A minibinder against a Streptomyces nuclear transport factor 2 family protein

The starting design was a helical binder of 69 residues, with its second helix lying along the target's surface and a later loop reaching toward the target's β-sheet. Structures and outcomes here were all computed, so they are predictions of binding rather than measurements.

Target sequence, possibly one domain of the protein: MTAREMTGEKSGTKSGERFREKSAEEAGEKPGEPAGGPAAHRFMAEFFTSFTREIMADDSDPGPVVDRYYTPDAVQTADGIRIDRERLVAHIRPVRKNLSDFAFEVHEALRDGERIAARFTVHATDRKGRRTATEVHLFGELAPDGRIRRTYQLSRAVKDPGTDGKSAYGKSAYGKAESEEGDGS

Starting binder: DEDLDEEDVLELAEELFDDEADYGLEIAREFLAANGLDPDDPRLVARALVAMSISPDFFDLNYFLQNIQ

The two are predicted to dock like this:
Amino acid sequence: MTAREMTGEKSGTKSGERFREKSAEEAGEKPGEPAGGPAAHRFMAEFFTSFTREIMADDSDPGPVVDRYYTPDAVQTADGIRIDRERLVAHIRPVRKNLSDFAFEVHEALRDGERIAARFTVHATDRKGRRTATEVHLFGELAPDGRIRRTYQLSRAVKDPGTDGKSAYGKSAYGKAESEEGDGS
Amino acid sequence: DEDLDEEDVLELAEELFDDEADYGLEIAREFLAANGLDPDDPRLVARALVAMSISPDFFDLNYFLQNIQ
């Protein structure tokens, strides 16, 4: 259950906040915590982090892991490409080979029943030490058991705030090594 | 980079994707075609392959286009 303290988000000053009486009592949530935002944020952060951690854990068949997170009929539409279960499974092997580190940074998340929306940045490091950061805007549908059934997403590369003048691709021909131009990230 | 040809793209796909090279090429070319780019351009295919090979989720068309100049 999401609590304001569990998201790492500042609760801010909540003088005057009253309650979430119905949702908190039925779900066992503490009174006074927003039901949608913190829970959605935690769900999205935990979902993708846990999924990626599990697919990276060993070189076994990734199908069972995919099935724990996505319904068998799940389809993701990513930047104009339809990704079904077969394609997602095929995608995992190259990622296992080439990815050495990752992190998911959720900026915004919403959930209303089985509908979700999120904006997050995926930070990835390849096995040559090159880093990427990709901002993803996602809308989706969940099955009743919490697995993803549909997503619609757009992505774009963004500068990694922690990168010291090297692009994530590592080659000057692909991306200029970009320093933090005073924005610090 | 400007001398990249189809044989170079096939080698890159095998390097990044091993036994999944055919899926990698299929998806990279489909991505290019769906976005109005030439799926037979080895330079574009190579960039798509690199981007997707480390993305836990997907391609990034905008990053790719930004780095083509």

The binder's Glu26 and Glu30 formed salt bridges with the target's Arg87, and its Asp18 paired with the target's Lys97. Binder Pro56 rested against target Leu99 and Val122, while the last helix ran past target Ser155 to Ala157. Below, residues numbered above 69 are the target's, and lower ones are the binder's unless stated. Each design was made from, and compared with, the best so far, its parent.

The first design, p.Ser53Asp/p.Phe58Tyr/p.Asp60Glu/p.Asn67Tyr, was a far poorer predicted binder. Ser53 had lain against Asn98, Phe58 against Ile83 and Asp60 against Thr134. The variant could not be placed reliably, so no single swap could be blamed.

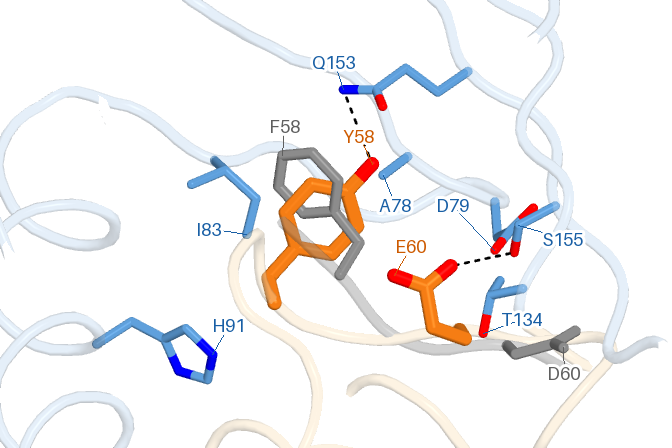
The swaps p.Phe58Tyr/p.Asp60Glu near Ile83, His91 and Thr134, with old side chains gray, new ones orange and target residues blue. The close-ups each come from a single predicted structure, whose polar contacts are dashed; some don't hold up in repeat predictions, and the text doesn't count them.

The pair p.Glu26Gln/p.Glu30Asp was expected to reduce affinity. Neutral Gln26 lost the salt bridge to Arg87, while the shorter Asp30 kept its own but left Ile81. Both charge and reach probably mattered here.

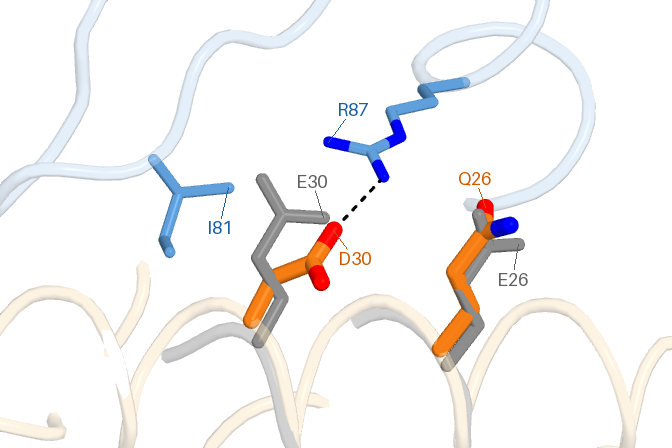
The swaps p.Glu26Gln/p.Glu30Asp beside Ile81 and Arg87.

With p.Leu16Pro/p.Asn35Met/p.Phe59Ile/p.Tyr63Thr, predicted binding fell sharply, and no dependable pose emerged. In the parent, Leu16's backbone had hydrogen-bonded to Asn98, Asn35 had bonded to the backbone of Asp79, and Tyr63 had covered Ala157. Proline may have disturbed the first helix, but that swap was not isolated.

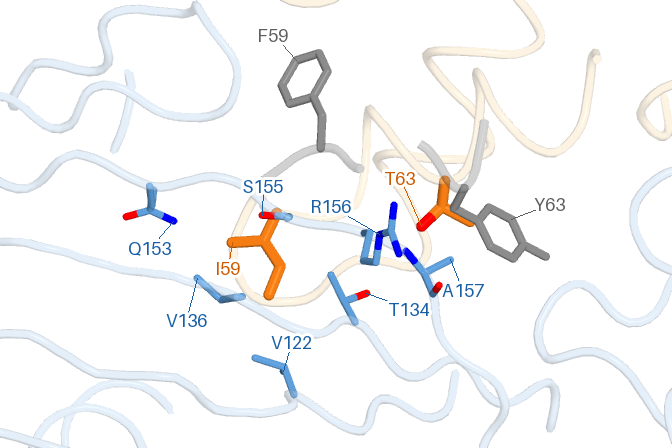
The swaps p.Phe59Ile/p.Tyr63Thr, overlaid on the parent's pose, near Val122, Thr134 and Ala157.

Expected affinity hardly moved with p.Leu16Ala/p.Ile27Met, and the starting design remained the parent. Ala16 gave up the backbone bond to Asn98 and settled against Pro94, while Met27 leaned on Arg87 as isoleucine had.

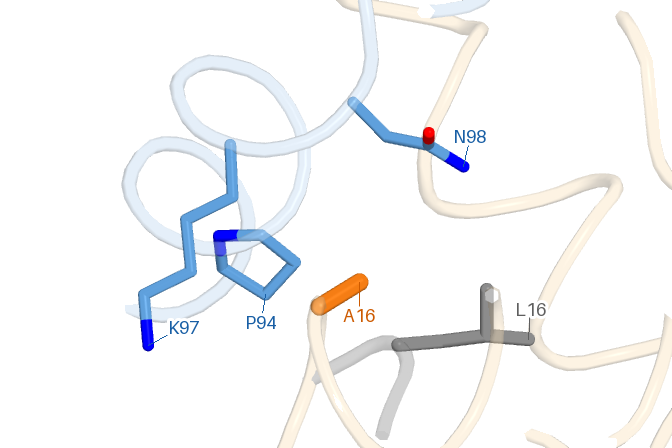
The swap p.Leu16Ala near Pro94, Lys97 and Asn98.

Next, p.Glu20Asp/p.Asp57Phe/p.Asp60Phe/p.Asn62Gly gave a better predicted binder, which became the parent. Asp20 traded contact with Ala90 for a salt bridge to Arg93. Asp57 had only grazed a largely aromatic pocket, whereas Phe57 met the target's Phe51. Phe60 moved from Thr134 to Ile81 and His91, its backbone bonding to Asp79, and Gly62 bonded to Ser155 through its backbone. Replacing carboxylates with rings in nonpolar surroundings plausibly helped, though the swaps share the credit.

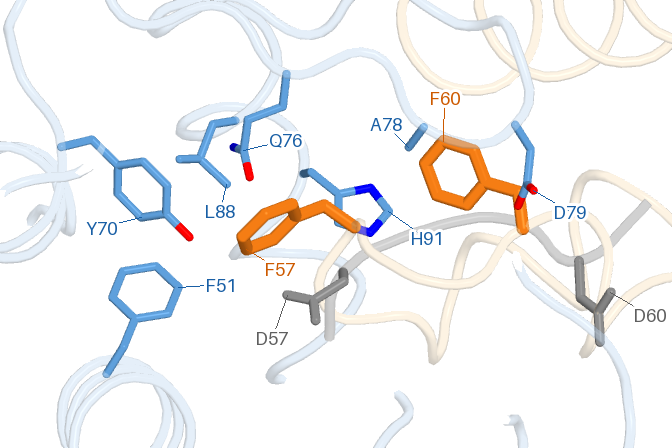
The swaps p.Asp57Phe/p.Asp60Phe among the target's Phe51, Asp79 and His91.

The design p.Leu16Asp/p.Tyr23Glu/p.Phe31Gly/p.Phe59His was expected to reduce affinity greatly. Glu23 kept Ala90 but lost tyrosine's hold on Arg87 and His91, Gly31 scarcely reached Ile81, and Asp16 lost Asn98. His59 found a hydrogen bond to Gln153, but the binder shifted and salt bridges to Arg87, Arg93 and Lys97 broke. Stripping rings from the second helix may have loosened its seat.

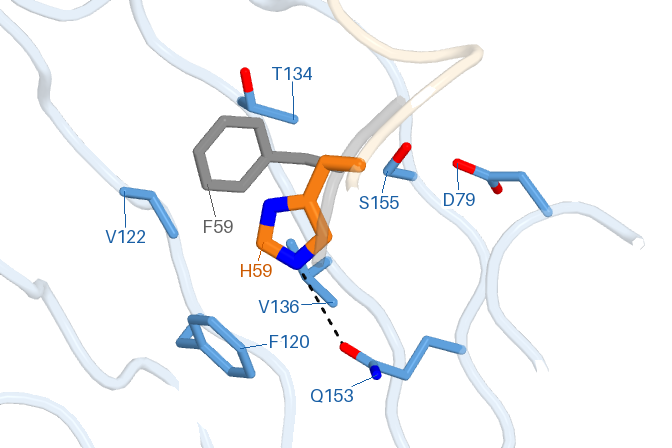
The swap p.Phe59His near Phe120, Val136 and Gln153.

Predicted binding stayed about level with p.Phe31Asn/p.Phe58Tyr/p.Phe59Leu/p.Gly62Ala, which was not kept. Asn31 moved from Ile81 to Arg87, Tyr58 gained Ile83 and His91, Leu59 held Val136, and Ala62 still bonded to Ser155. In a shifted pose, the first helix exchanged Lys97 and Asn98 for Arg127, so gains and losses may have cancelled.

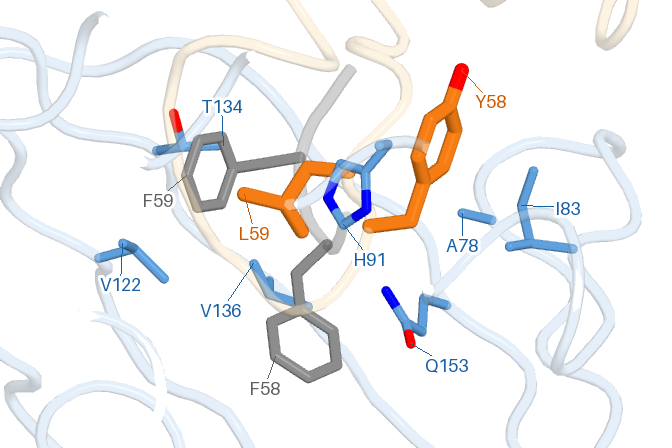
The swaps p.Phe58Tyr/p.Phe59Leu near Ile83, His91 and Val136.

A poorer predicted binder came from p.Ser53Gly/p.Phe58Leu. Leu58 reached Ile83 and His91, where phenylalanine had made only glancing contacts. However, Ser53 and Ile54 had both nestled against Asn98, and only a backbone bond from Gly53 remained. Glycine may also have weakened the third helix.

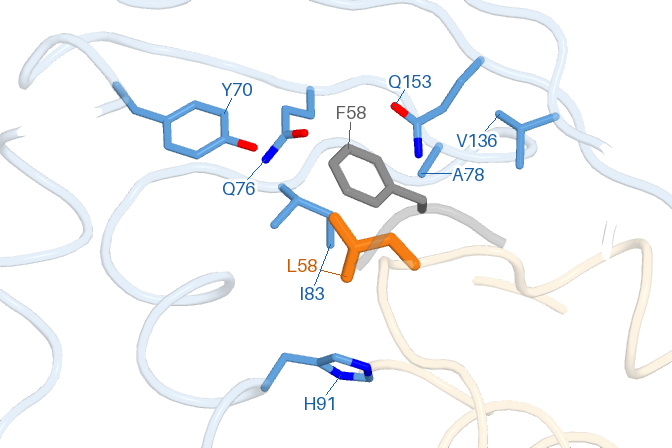
The swap p.Phe58Leu near Gln76, Ile83 and His91.

The swaps p.Phe17Arg/p.Phe60Met/p.Leu61Gln/p.Gly62Asn were expected to reduce affinity. Arg17 left Pro94, and Met60 lost Ile81 and His91. As the pose moved, the backbone bonds from positions 60 and 61 to Asp79 and from 62 to Ser155 disappeared, suggesting that this stretch no longer fitted closely.

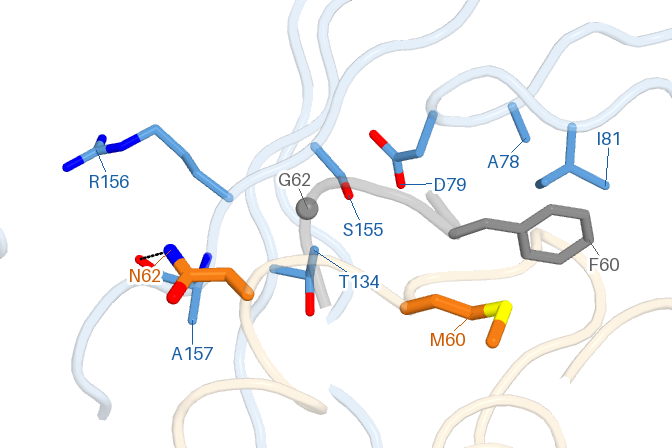
The swaps p.Phe60Met/p.Gly62Asn near Asp79, Ile81 and Ser155.

With p.Glu30Ala/p.Phe60Trp, the result was a poorer predicted binder. Trp60 kept phenylalanine's contacts and added Ile83, but Ala30 lost the Arg87 salt bridge and most of its contact with Ile81. The missing glutamate seemed the likelier cause.

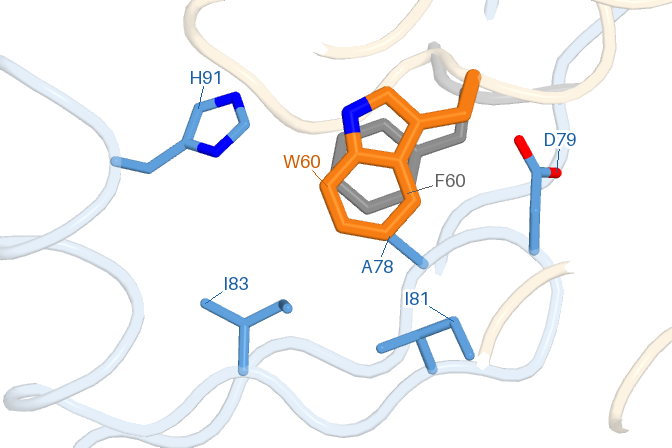
The swap p.Phe60Trp near Ile81, Ile83 and His91.

The pair p.Phe59Gly/p.Tyr63Pro was expected to enhance affinity and was carried forward. Gly59 surrendered the ring's contacts with Val122 and Val136, and Pro63 sat on Thr134 where tyrosine had touched Thr132. Meanwhile Pro56 gained Phe102 and Val122, and Ile54 reached Leu99. Removing bulk may have let the loop seat more deeply.

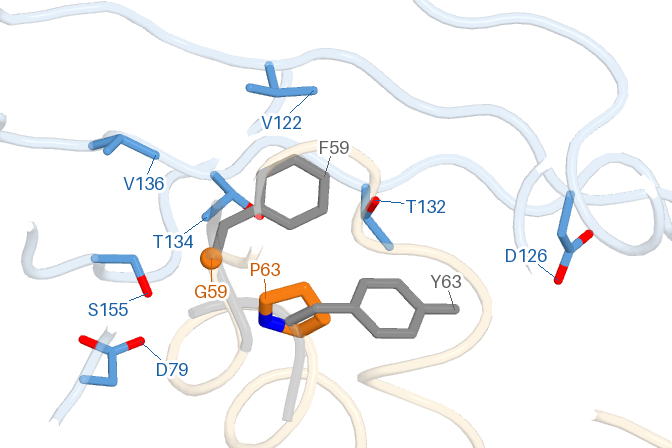
The swaps p.Phe59Gly/p.Tyr63Pro near Val122, Thr134 and Val136.

On this parent, p.Phe17Met/p.Gln66Met made a much poorer predicted binder. Met17 lost the ring's contact with Pro94, as arginine had, and Met66 kept Ala157 but lost Thr132. Ile27 and Ile54 also slipped off Ile81 and Leu99. A flat ring probably suits Pro94, although these changes hardly explain so large a drop.

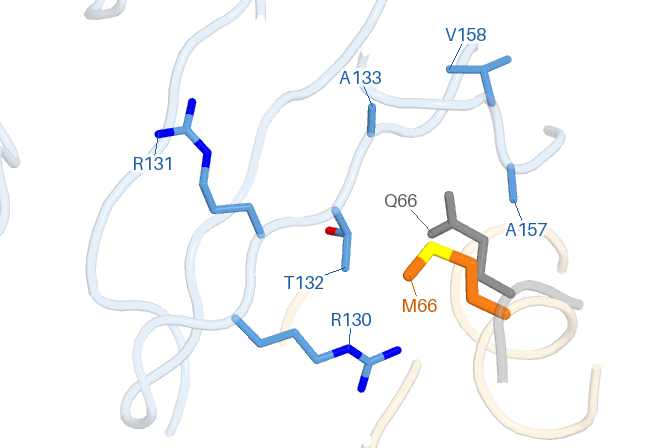
The swap p.Gln66Met near Thr132 and Ala157.

For p.Leu16Gln/p.Ser53Phe, the prediction was reduced affinity. Gln16 preserved the backbone bond to Asn98, and Phe53 added Pro94 to serine's contact with Asn98. Yet Ile54 left Leu99 and Pro56 left Phe102, as though the larger residue had propped the loop away.

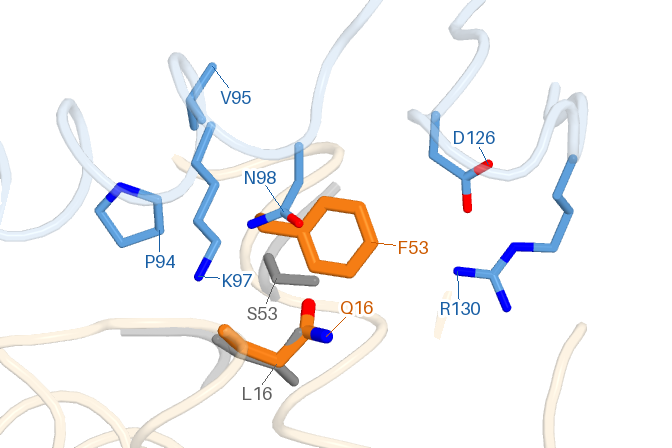
The swaps p.Leu16Gln/p.Ser53Phe near Pro94 and Asn98.

The design p.Asp18Gln/p.Ile54Thr/p.Phe58Val/p.Phe60Asn was a poorer predicted binder. Gln18 forfeited the Lys97 salt bridge, Thr54 lost Leu99, and Val58 kept Ile83 and His91 but not Gln76 or Leu88. Asn60 turned from Asp79 and His91 toward Gln153 and Ser155, and its new hydrogen bond apparently did not repay the lost nonpolar contact.

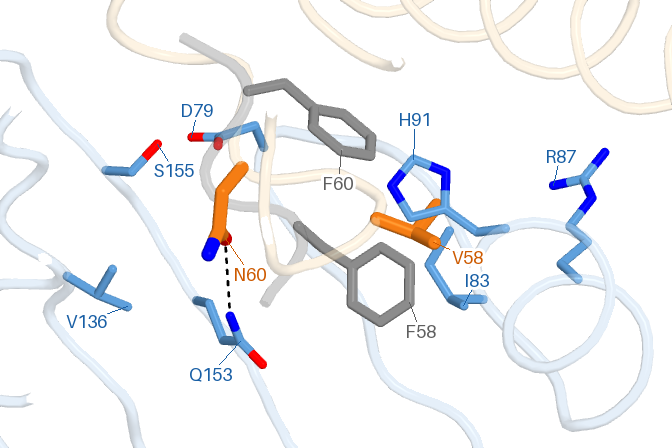
The swaps p.Phe58Val/p.Phe60Asn near Ile83, His91 and Gln153.

Little change in affinity was expected from p.Leu16Phe/p.Phe58Tyr, and the parent stood. Phe16 kept the backbone bond to Asn98 and also lay against it. Tyr58 retained Ile83 and Leu88, exchanging Gln76 and His91 for Ala78.

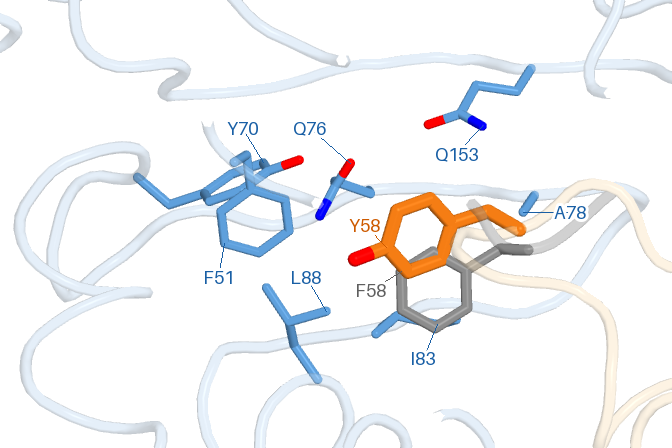
The swap p.Phe58Tyr near Ala78, Ile83 and Leu88.

With p.Asp18Tyr/p.Phe58Pro came a better predicted binder, which took over as parent. Tyr18 replaced the Lys97 salt bridge with a broad contact across Pro94, Lys97 and Asn98, hydrogen-bonding to the last. Pro58 held Ile83 and Leu88 despite its small size, and the pose shifted, bringing Ile54 onto Tyr169. Tyrosine's wider footprint, a stiffer loop, or both could account for the gain.

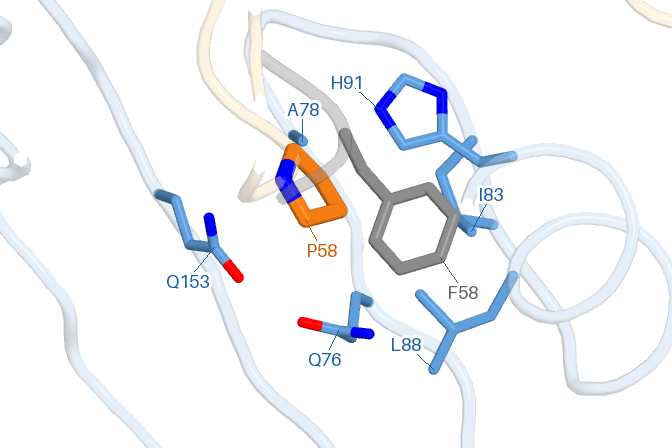
The swap p.Phe58Pro near Ile83, Leu88 and His91.

The swaps p.Leu44Gly/p.Gly59Asp were expected to reduce affinity severely. Asp59 pushed against Val122 and hydrogen-bonded to Thr134, while the binder shifted, pulling Pro56 off Phe102 and Phe57 off Phe104. A charge beside valine may be costly. Position 44 had no lasting target contact either way, but glycine there could have destabilized the third helix.

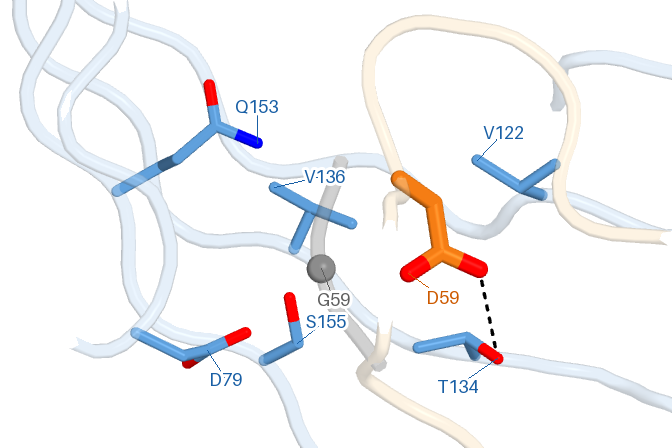
The swap p.Gly59Asp near Val122, Thr134 and Val136.

The design p.Tyr18Asp/p.Asp20Glu/p.Gly62Asn/p.Pro63Tyr was a far poorer predicted binder. Asp18 regained the Lys97 salt bridge but lost Pro94 and Asn98, while Glu20 matched aspartate's contacts. Asn62 added hydrogen bonds to Asp79, but Tyr63 lost proline's contacts with Thr134, Arg156 and Tyr169. The pose moved and Pro56 left Phe102, suggesting that close packing mattered more than the added polar bonds.

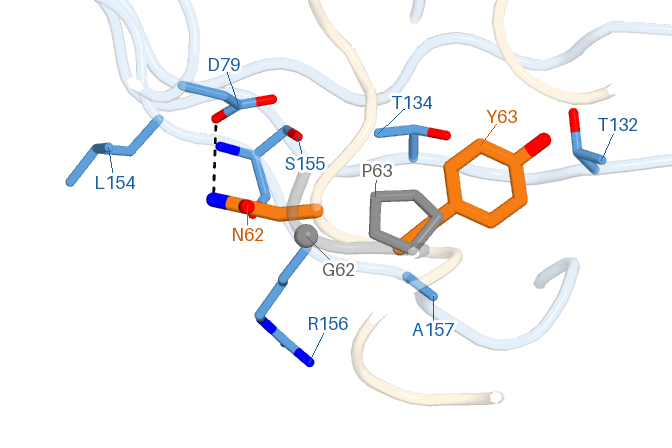
The swaps p.Gly62Asn/p.Pro63Tyr near Asp79, Thr134 and Ala157.

The best design overall carried p.Asp18Tyr/p.Glu20Asp/p.Asp57Phe/p.Phe58Pro/p.Phe59Gly/p.Asp60Phe/p.Asn62Gly/p.Tyr63Pro. It was a far better predicted binder than the start, with a confidently modelled interface.

Final binder: DEDLDEEDVLELAEELFYDDADYGLEIAREFLAANGLDPDDPRLVARALVAMSISPFPGFLGPFLQNIQ

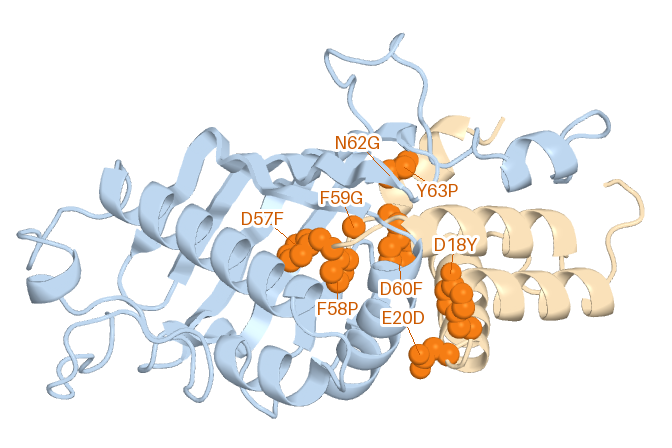
The final complex, with the target pale blue, the binder pale orange and side chains that differ from the start as orange spheres.

The predictions favored a compact, nonpolar loop seated in the target's pocket: Pro56 against Leu99, Phe102 and Val122, Phe57 against the target's Phe48 and Phe104, and Pro58 against Ile83 and Leu88. Beyond it, they favored glycine at 59, a small residue at 62 with its backbone bonded to Ser155, and proline at 63 against the sheet. Phe60 was retained, though it had no steady contact in the final pose. Along the target's helical edge, they favored aromatic rings at 17, 18 and 23, glutamates at 26 and 30 for Arg87, and an acid at 20 for Arg93.

Since swaps always came in groups, these preferences are inferences. The predictions argued against removing the Arg87 salt bridges or the ring at 17, replacing Ser53, putting polar side chains at 59, and putting glycine into the second or third helix. Added contacts were generally not favored when they came with Pro56 lifting away from Phe102.